# Nanobody variants against an Exiguobacterium YCII-related protein

The site on this YCII-related domain-containing protein from Exiguobacterium posed a mixed chemical problem. Its helices, strands and loops set nonpolar side chains beside acidic and polar ones, so a nanobody had to cover greasy surface without stranding groups that need hydrogen bonds.

Target sequence: MYFLFIGYYDAEKMNQSSQEELDAVMERCNPPLEQFFKQTRVLQEWHPGADTKQARLSGGQIERQDGPDTRKAEQIGSLILFEADDLEQAVDLALLHPTTQLAEAEQYGWRMEVRPLLDVKDA

Starting nanobody: QLQLVESGGGLVQAGGSLRLSCTASGSYSSMGWFRQGPGKEREFVASISLYSKFTYYVDSVKGRFTISRDNAKNTLYLQMNSLKSEDTAVYYCAARTYLHWLGWPHWGKGTRVTVSS

The predicted pose of the binder on its target:
């Protein structure tokens, strides 16, 4: 079965750190990233940018907004398409990812969710 | 602090080949190449993820350019084949950490590629 890992972060909390501090966090991310990719059959990964535009229908008119939904603290950071036997195994594999392995996860508002994909379109 | 040093640029005839190199210091999750042609904005060319080793290319270079990485040397490569005049640009090495919401925070100074007809 195929699953989507969706990683989230809080941009305001991350903006409080210097580039030097963020680079140090990356060094601590490397070991769990290595384990995750070693043990997980990853089909694709994406790192969406922060530059977003939104639109919705409101009162019969299209409303547009630059940037992410400001009503939510979380921003989407990582998308990983991977294979697992079932949702329970998919979560066990996802727990190897830095999102739940580092102390900084709470500081930066990191969390993840895992969703099964009902369809996979060939590219 | 992450530093990126490009090399391998130069003058080449259309249809020829060049190999660009970028030596990095420090840690990152992805490295990539961008380019800026005369009077144009900087554009994405190719990238590679460190652990998944997935590669990504802009459509105009697919099948002609190959990105690769030597982990032991901490060096990124761009093999450019079947070069066209439209490939003339300054090529920049870029790197980012797992913290991808920052975009590409680390950049080299660039290496110049000129493709003559």
């Amino acid at each position: 079965m195929y699953f989507l890992f969706i990683g989230y972060y809080d941009a305001e909390k991350m903006n409080q750190s210097s580039q030097e501090e963020l680079d140090a966090v990356m060094e601590r991310c490397n070991p769990p990233l290595e384990q995750f990719f070693k043990q997980t059959r990853v089909l694709q990964e994406w790192h969406p940018g922060a530059d977003t535009k939104q639109a919705r229908l409101s009162g019969g008119q299209i409303e547009r907004q630059d940037g992410p939904d400001t009503r939510k603290a979380e921003q989407i950071g990582s998308l990983i398409l991977f294979e697992a036997d079932d949702l329970e195994q998919a979560v066990d594999l996802a727990l190897l990812h830095p999102t739940t392995q580092l102390a900084e996860a709470e500081q930066y508002g990191w969390r993840m969710e895992v969703r099964p994909l009902l369809d996979v379109k060939d590219a | 602090q992450l530093q990126l040093v490009e090399s391998g640029g130069g003058l080449v005839q259309a249809g020829g080949s060049l190999r660009l190199s970028c030596t990095a210091s420090g840690s990152y999750s992805s490295m990539g190449w961008f380019r800026q042609g005369p009077g144009k904005e900087r554009e994405f060319v190719a990238s590679i993820s460190l652990y998944s080793k997935f590669t990504y290319y802009v459509d105009s270079v697919k099948g002609r350019f190959t990105i690769s990485r030597d982990n032991a040397k901490n060096t990124l490569y761009l093999q450019m084949n079947s070069l066209k005049s439209e490939d003339t640009a300054v090529y920049y090495c870029a790197a980012r950490t797992y913290l991808h919401w920052l975009g590409w925070p680390h950049w080299g100074k660039g290496t110049r590629v000129t493709v003559s007809s």

All structures and outcomes were predicted by computation, and none was checked by experiment. Each design was made from, and compared with, the best sequence so far, called the parent. Mutations always refer to the nanobody, and numbering is sequential along each chain rather than by an antibody scheme.

## F54->L and T97->Y

F54 lay against target V42, L43 and Q44, and T97 against target M26. With leucine and tyrosine in their places, predicted affinity was essentially unchanged, and the parent was kept. L54 retained only target Q44, whereas Y97 spread over target D23, M26 and E27, so a loss may have offset a gain.

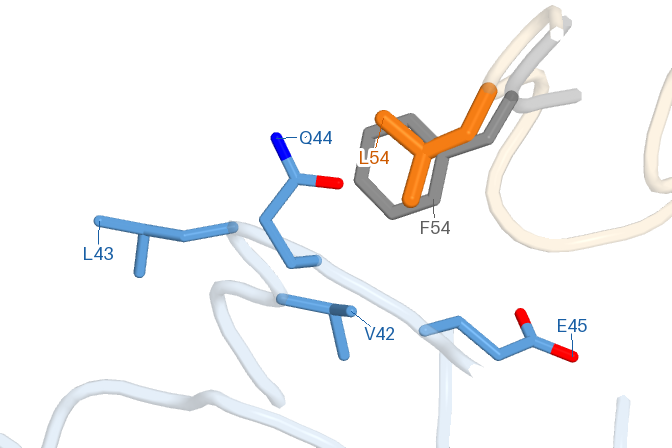
F54->L beside target V42, L43, Q44 and E45, with the old side chain gray, the new one orange and target residues blue. These views use one predicted model apiece and draw its polar contacts as dashes; the text goes by what most predictions agree on, which may be fewer bonds.

## Y51->R and R96->Y

Y51 hydrogen-bonded to target N30 and covered target L33, E34 and F37, while R96 rested on target H47. Predicted affinity fell when both were replaced. The complex could not be modelled reliably, leaving each mutation's share unclear.

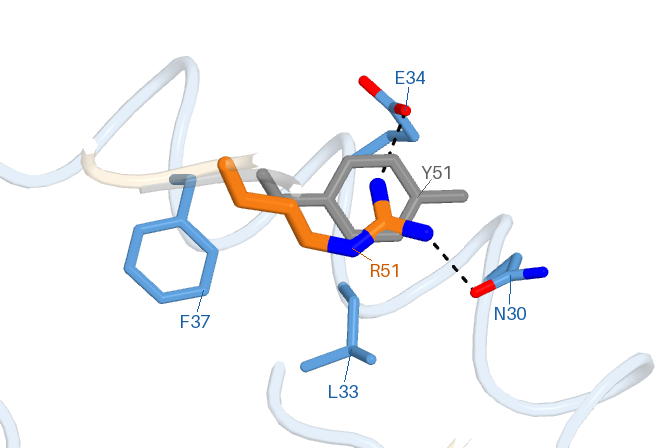
Y51->R with target N30, L33, E34 and F37.

## Y51->E and S52->F

This design changed Y51 along with S52, which touched target F37 and hydrogen-bonded to target E45. The pair lowered predicted affinity, and no dependable pose emerged. A carboxylate near target E34 and the loss of the serine hydroxyl were both plausible costs.

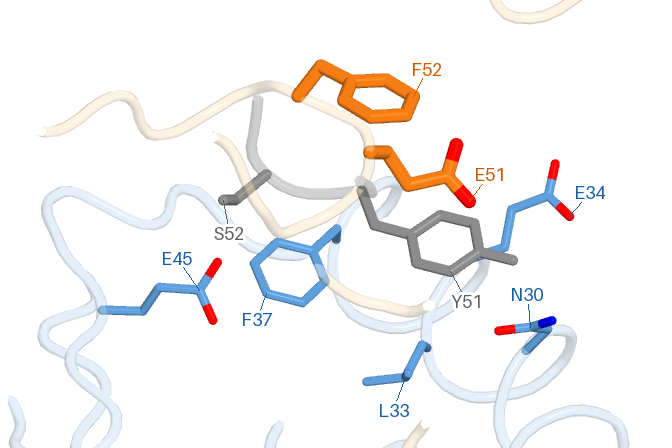
Y51->E and S52->F laid onto the parent's pose, with target N30, L33, E34, F37 and E45.

## W101->F and P105->A

W101 leaned on target Y9, and P105 grazed target Q19. Shrinking both brought a fall in predicted affinity. The nanobody's placement became uncertain, so contacts offered no explanation.

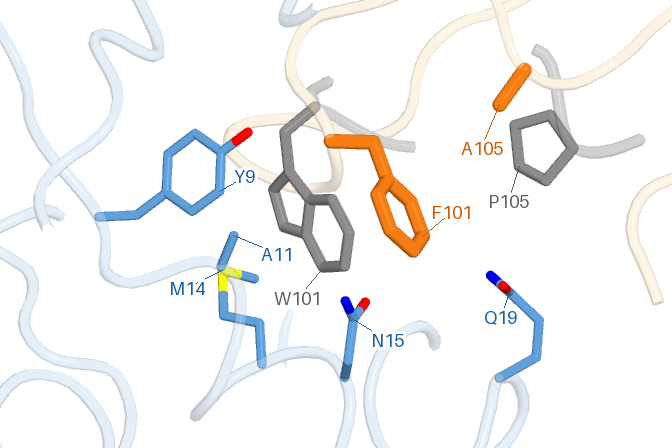
W101->F and P105->A near target Y9, M14, N15 and Q19.

## S52->V and F54->L

Aliphatic residues replaced S52, a hydrogen-bond partner of target E45, and F54, which covered target V42 to Q44. Predicted affinity fell, with no well-defined pose. Valine cannot replace the hydroxyl's bond, although the leucine may also have contributed.

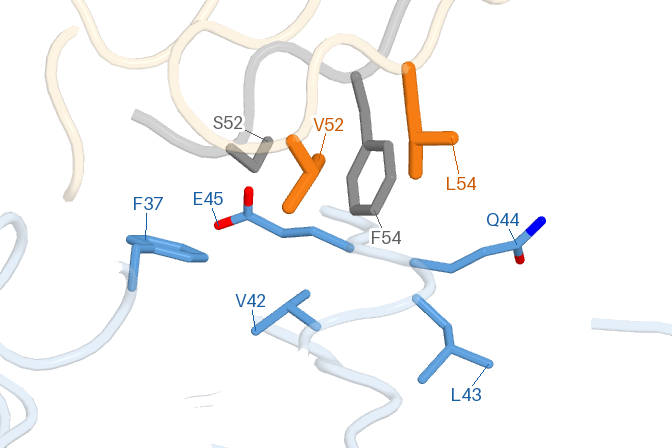
S52->V and F54->L with target F37 and V42 through E45.

## Y51->Q

Only Y51 changed here, removing the ring that lay along the target helix from N30 to F37. This was enough for predicted affinity to fall. Although the pose was unresolved, the result suggested that glutamine's hydrogen-bonding ability could not substitute for a broad aromatic face.

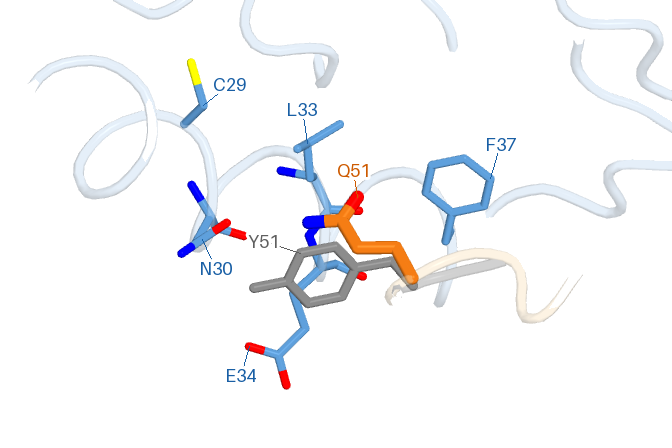
Y51->Q laid onto the parent's pose, with target N30, L33, E34 and F37.

## T97->W

Tryptophan replaced T97, whose only contact was target M26. Predicted affinity rose, and this design became the parent. W97 covered target D23, M26 and E27 and hydrogen-bonded to that aspartate, while the nanobody's S27 backbone gained a bond to target N30. The indole probably suited this helix by combining a wide surface with an NH donor.

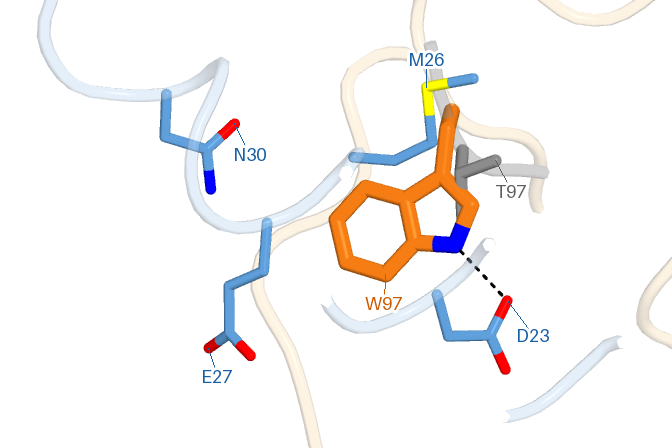
T97->W with target D23, M26, E27 and N30.

## S49->N and F54->H

In the new parent, S49 only brushed target E45, and F54 lay across target L43, Q44 and E45. Mutating both reduced predicted affinity. N49 bonded to target E45 and H54 met target V42 and Q44, but the nanobody's S27 lost its backbone bond. The more polar ring may have covered the strand less well.

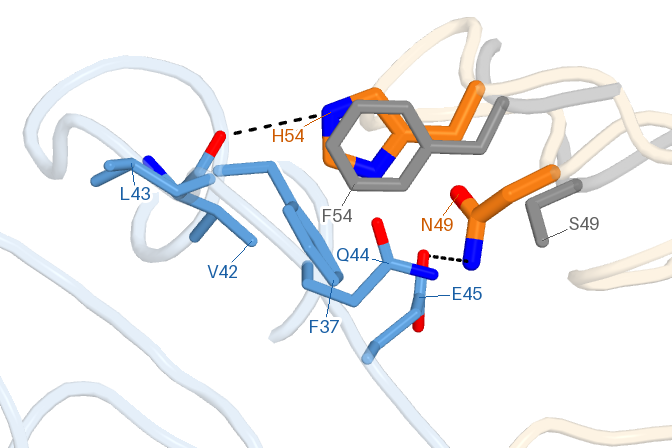
S49->N and F54->H with target F37 and V42 through E45.

## Y51->K and W101->E

Charged residues replaced Y51, on the target helix, and W101, which now touched target Y9, M14, N15 and L22. Predicted affinity fell sharply, and no reliable pose was found. Placing charges at two largely nonpolar patches was a likely cause.

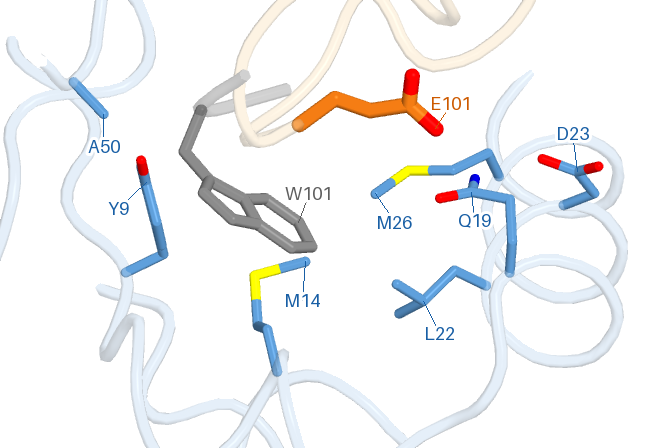
W101->E with target Y9, M14, L22 and their neighbors.

## F54->H and Y56->V

F54 covered the target strand, and Y56 hydrogen-bonded to its backbone at E45. The double mutant had lower predicted affinity. Neither new residue kept a stable contact, suggesting that the hold on this strand had loosened.

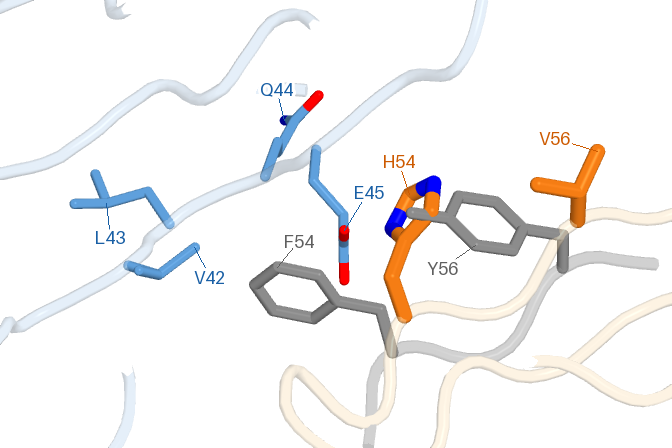
F54->H and Y56->V with target V42 through E45.

## S52->N

Asparagine replaced S52, which touched target F37 and bonded to target E45. Predicted affinity fell. N52 preserved both interactions, so local contacts did not explain the result. Elsewhere, the nanobody's Y98 gained a bond to target E45, and its S27 lost the one to target N30.

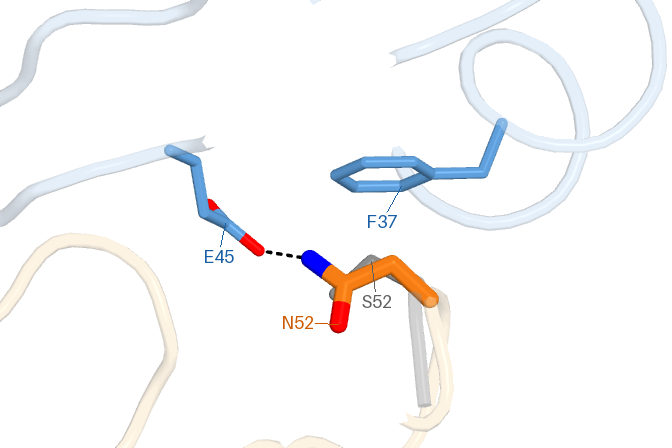
S52->N with target F37 and E45.

## S49->N and H100->Y

S49 and H100 made only glancing contact with target E45 and P48, respectively. Predicted affinity stayed level after their replacement, and neither mutation was carried forward. N49 bonded to target E45 and Y100 to target Q19, perhaps merely replacing bonds to water.

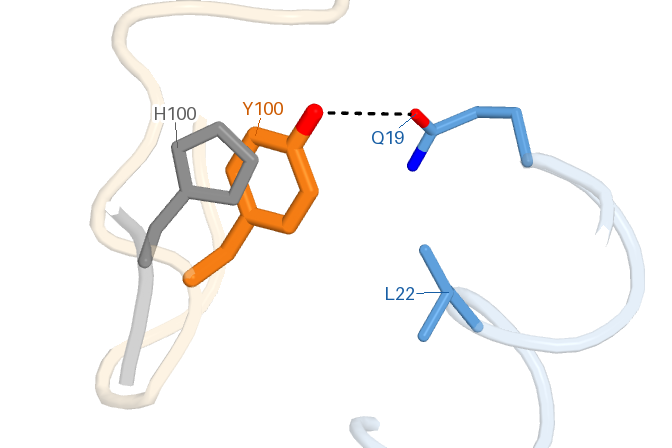
H100->Y with target Q19 and L22.

## F54->Y and Y56->N

This design added a hydroxyl to F54, over target L43 to E45, and shortened Y56, which reached the target E45 backbone. A fall in predicted affinity followed, with no trustworthy pose. Asparagine may have been too short for the backbone bond, but its effect was not isolated.

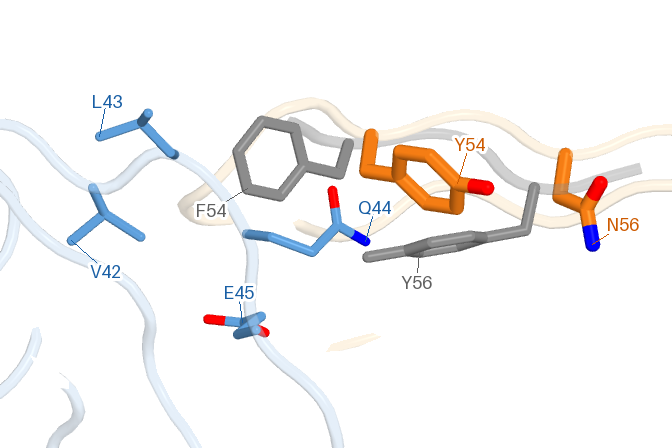
F54->Y and Y56->N with target V42 through E45.

## S29->Y and Y98->W

S29 had no lasting contact, whereas Y98 sat among target L33, F37, H47 and H97 and bonded to target S78. Enlarging both raised predicted affinity greatly, giving a new parent. Y29 met target L33, F37 and H47 and bonded to target E45. W98 lay among target C29, L33, S78, H97, P98, T99 and W110. The two rings probably filled this largely nonpolar region more completely, though neither could be credited alone.

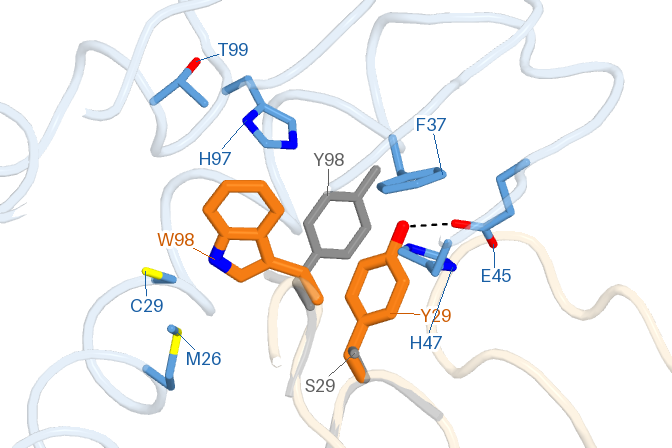
S29->Y and Y98->W with target C29, F37, E45, H47, H97 and T99.

## S27->T and H100->S

S27 bonded through its backbone to target N30, and H100 now bonded to target Q19. With threonine and serine substituted, predicted affinity rose, and both were kept. T27 retained its bond and added packing against target N30. S100 touched target H47 and bonded to the backbone of target P48 and G77. A small residue may have let the loop settle closer, although T27 could also have helped.

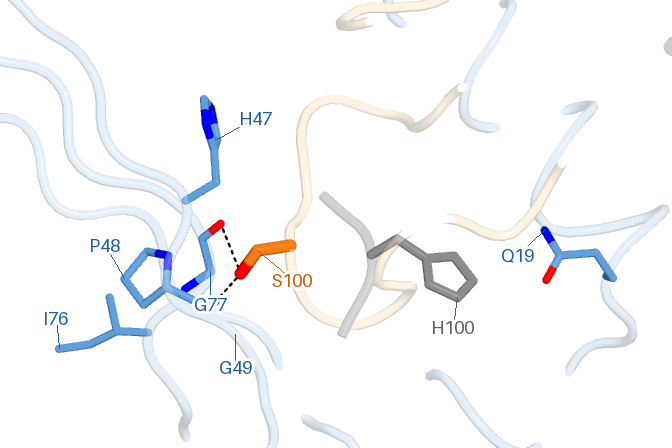
H100->S with target Q19, H47, P48 and G77.

## W101->G

Glycine removed the side chain that rested on target Y9, M14, N15 and L22. Predicted affinity rose, and the mutation was retained. G101 only skimmed target Y9, P48, G49, A50 and G77, but nanobody S52, Y56 and P105 gained packing on target E45, H47 and Q19, respectively. Glycine may have relieved crowding or backbone strain. The earlier phenylalanine and glutamate lacked its flexibility and had come with other mutations in different parents.

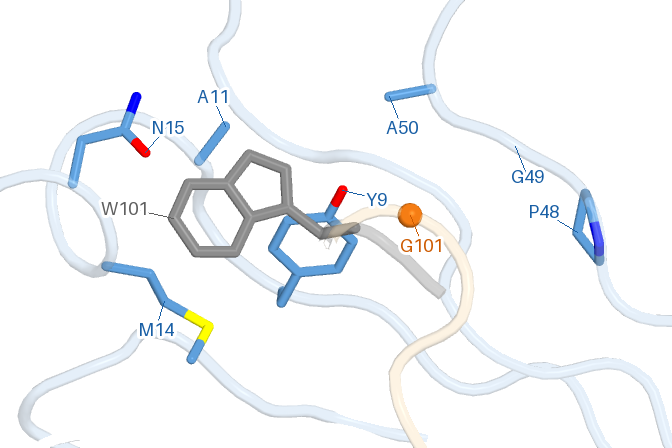
W101->G with target Y9, M14, N15, P48, G49 and A50.

## The combined mutations

The best design carried S27->T, S29->Y, T97->W, Y98->W, H100->S and W101->G. Its predicted affinity was far above that of the start, and its interface was modelled with confidence.

Final nanobody: QLQLVESGGGLVQAGGSLRLSCTASGTYYSMGWFRQGPGKEREFVASISLYSKFTYYVDSVKGRFTISRDNAKNTLYLQMNSLKSEDTAVYYCAARWWLSGLGWPHWGKGTRVTVSS

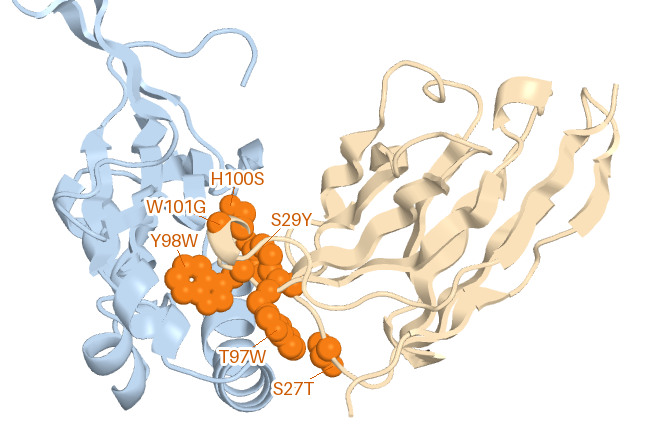
The final complex, with the target pale blue, the nanobody pale orange and side chains differing from the start as orange spheres.

## What the predictions favored

The predictions favored an aromatic core on the nanobody: W97 against target D23 and M26, W98 reaching target C29 and W110, and Y29 and Y51 over target L33 and F37. Nanobody F54 and Y56 held the adjoining strand, while hydroxyls at positions 29, 49 and 52 surrounded target E45. Small residues were preferred next to that core, with serine at 100 and glycine at 101.

The changes to avoid were glutamine or charged residues at nanobody position 51, residues larger than serine at 52, and joint replacement of F54 and Y56. Of these, only Y51->Q and S52->N were examined alone, so the rest remained less certain.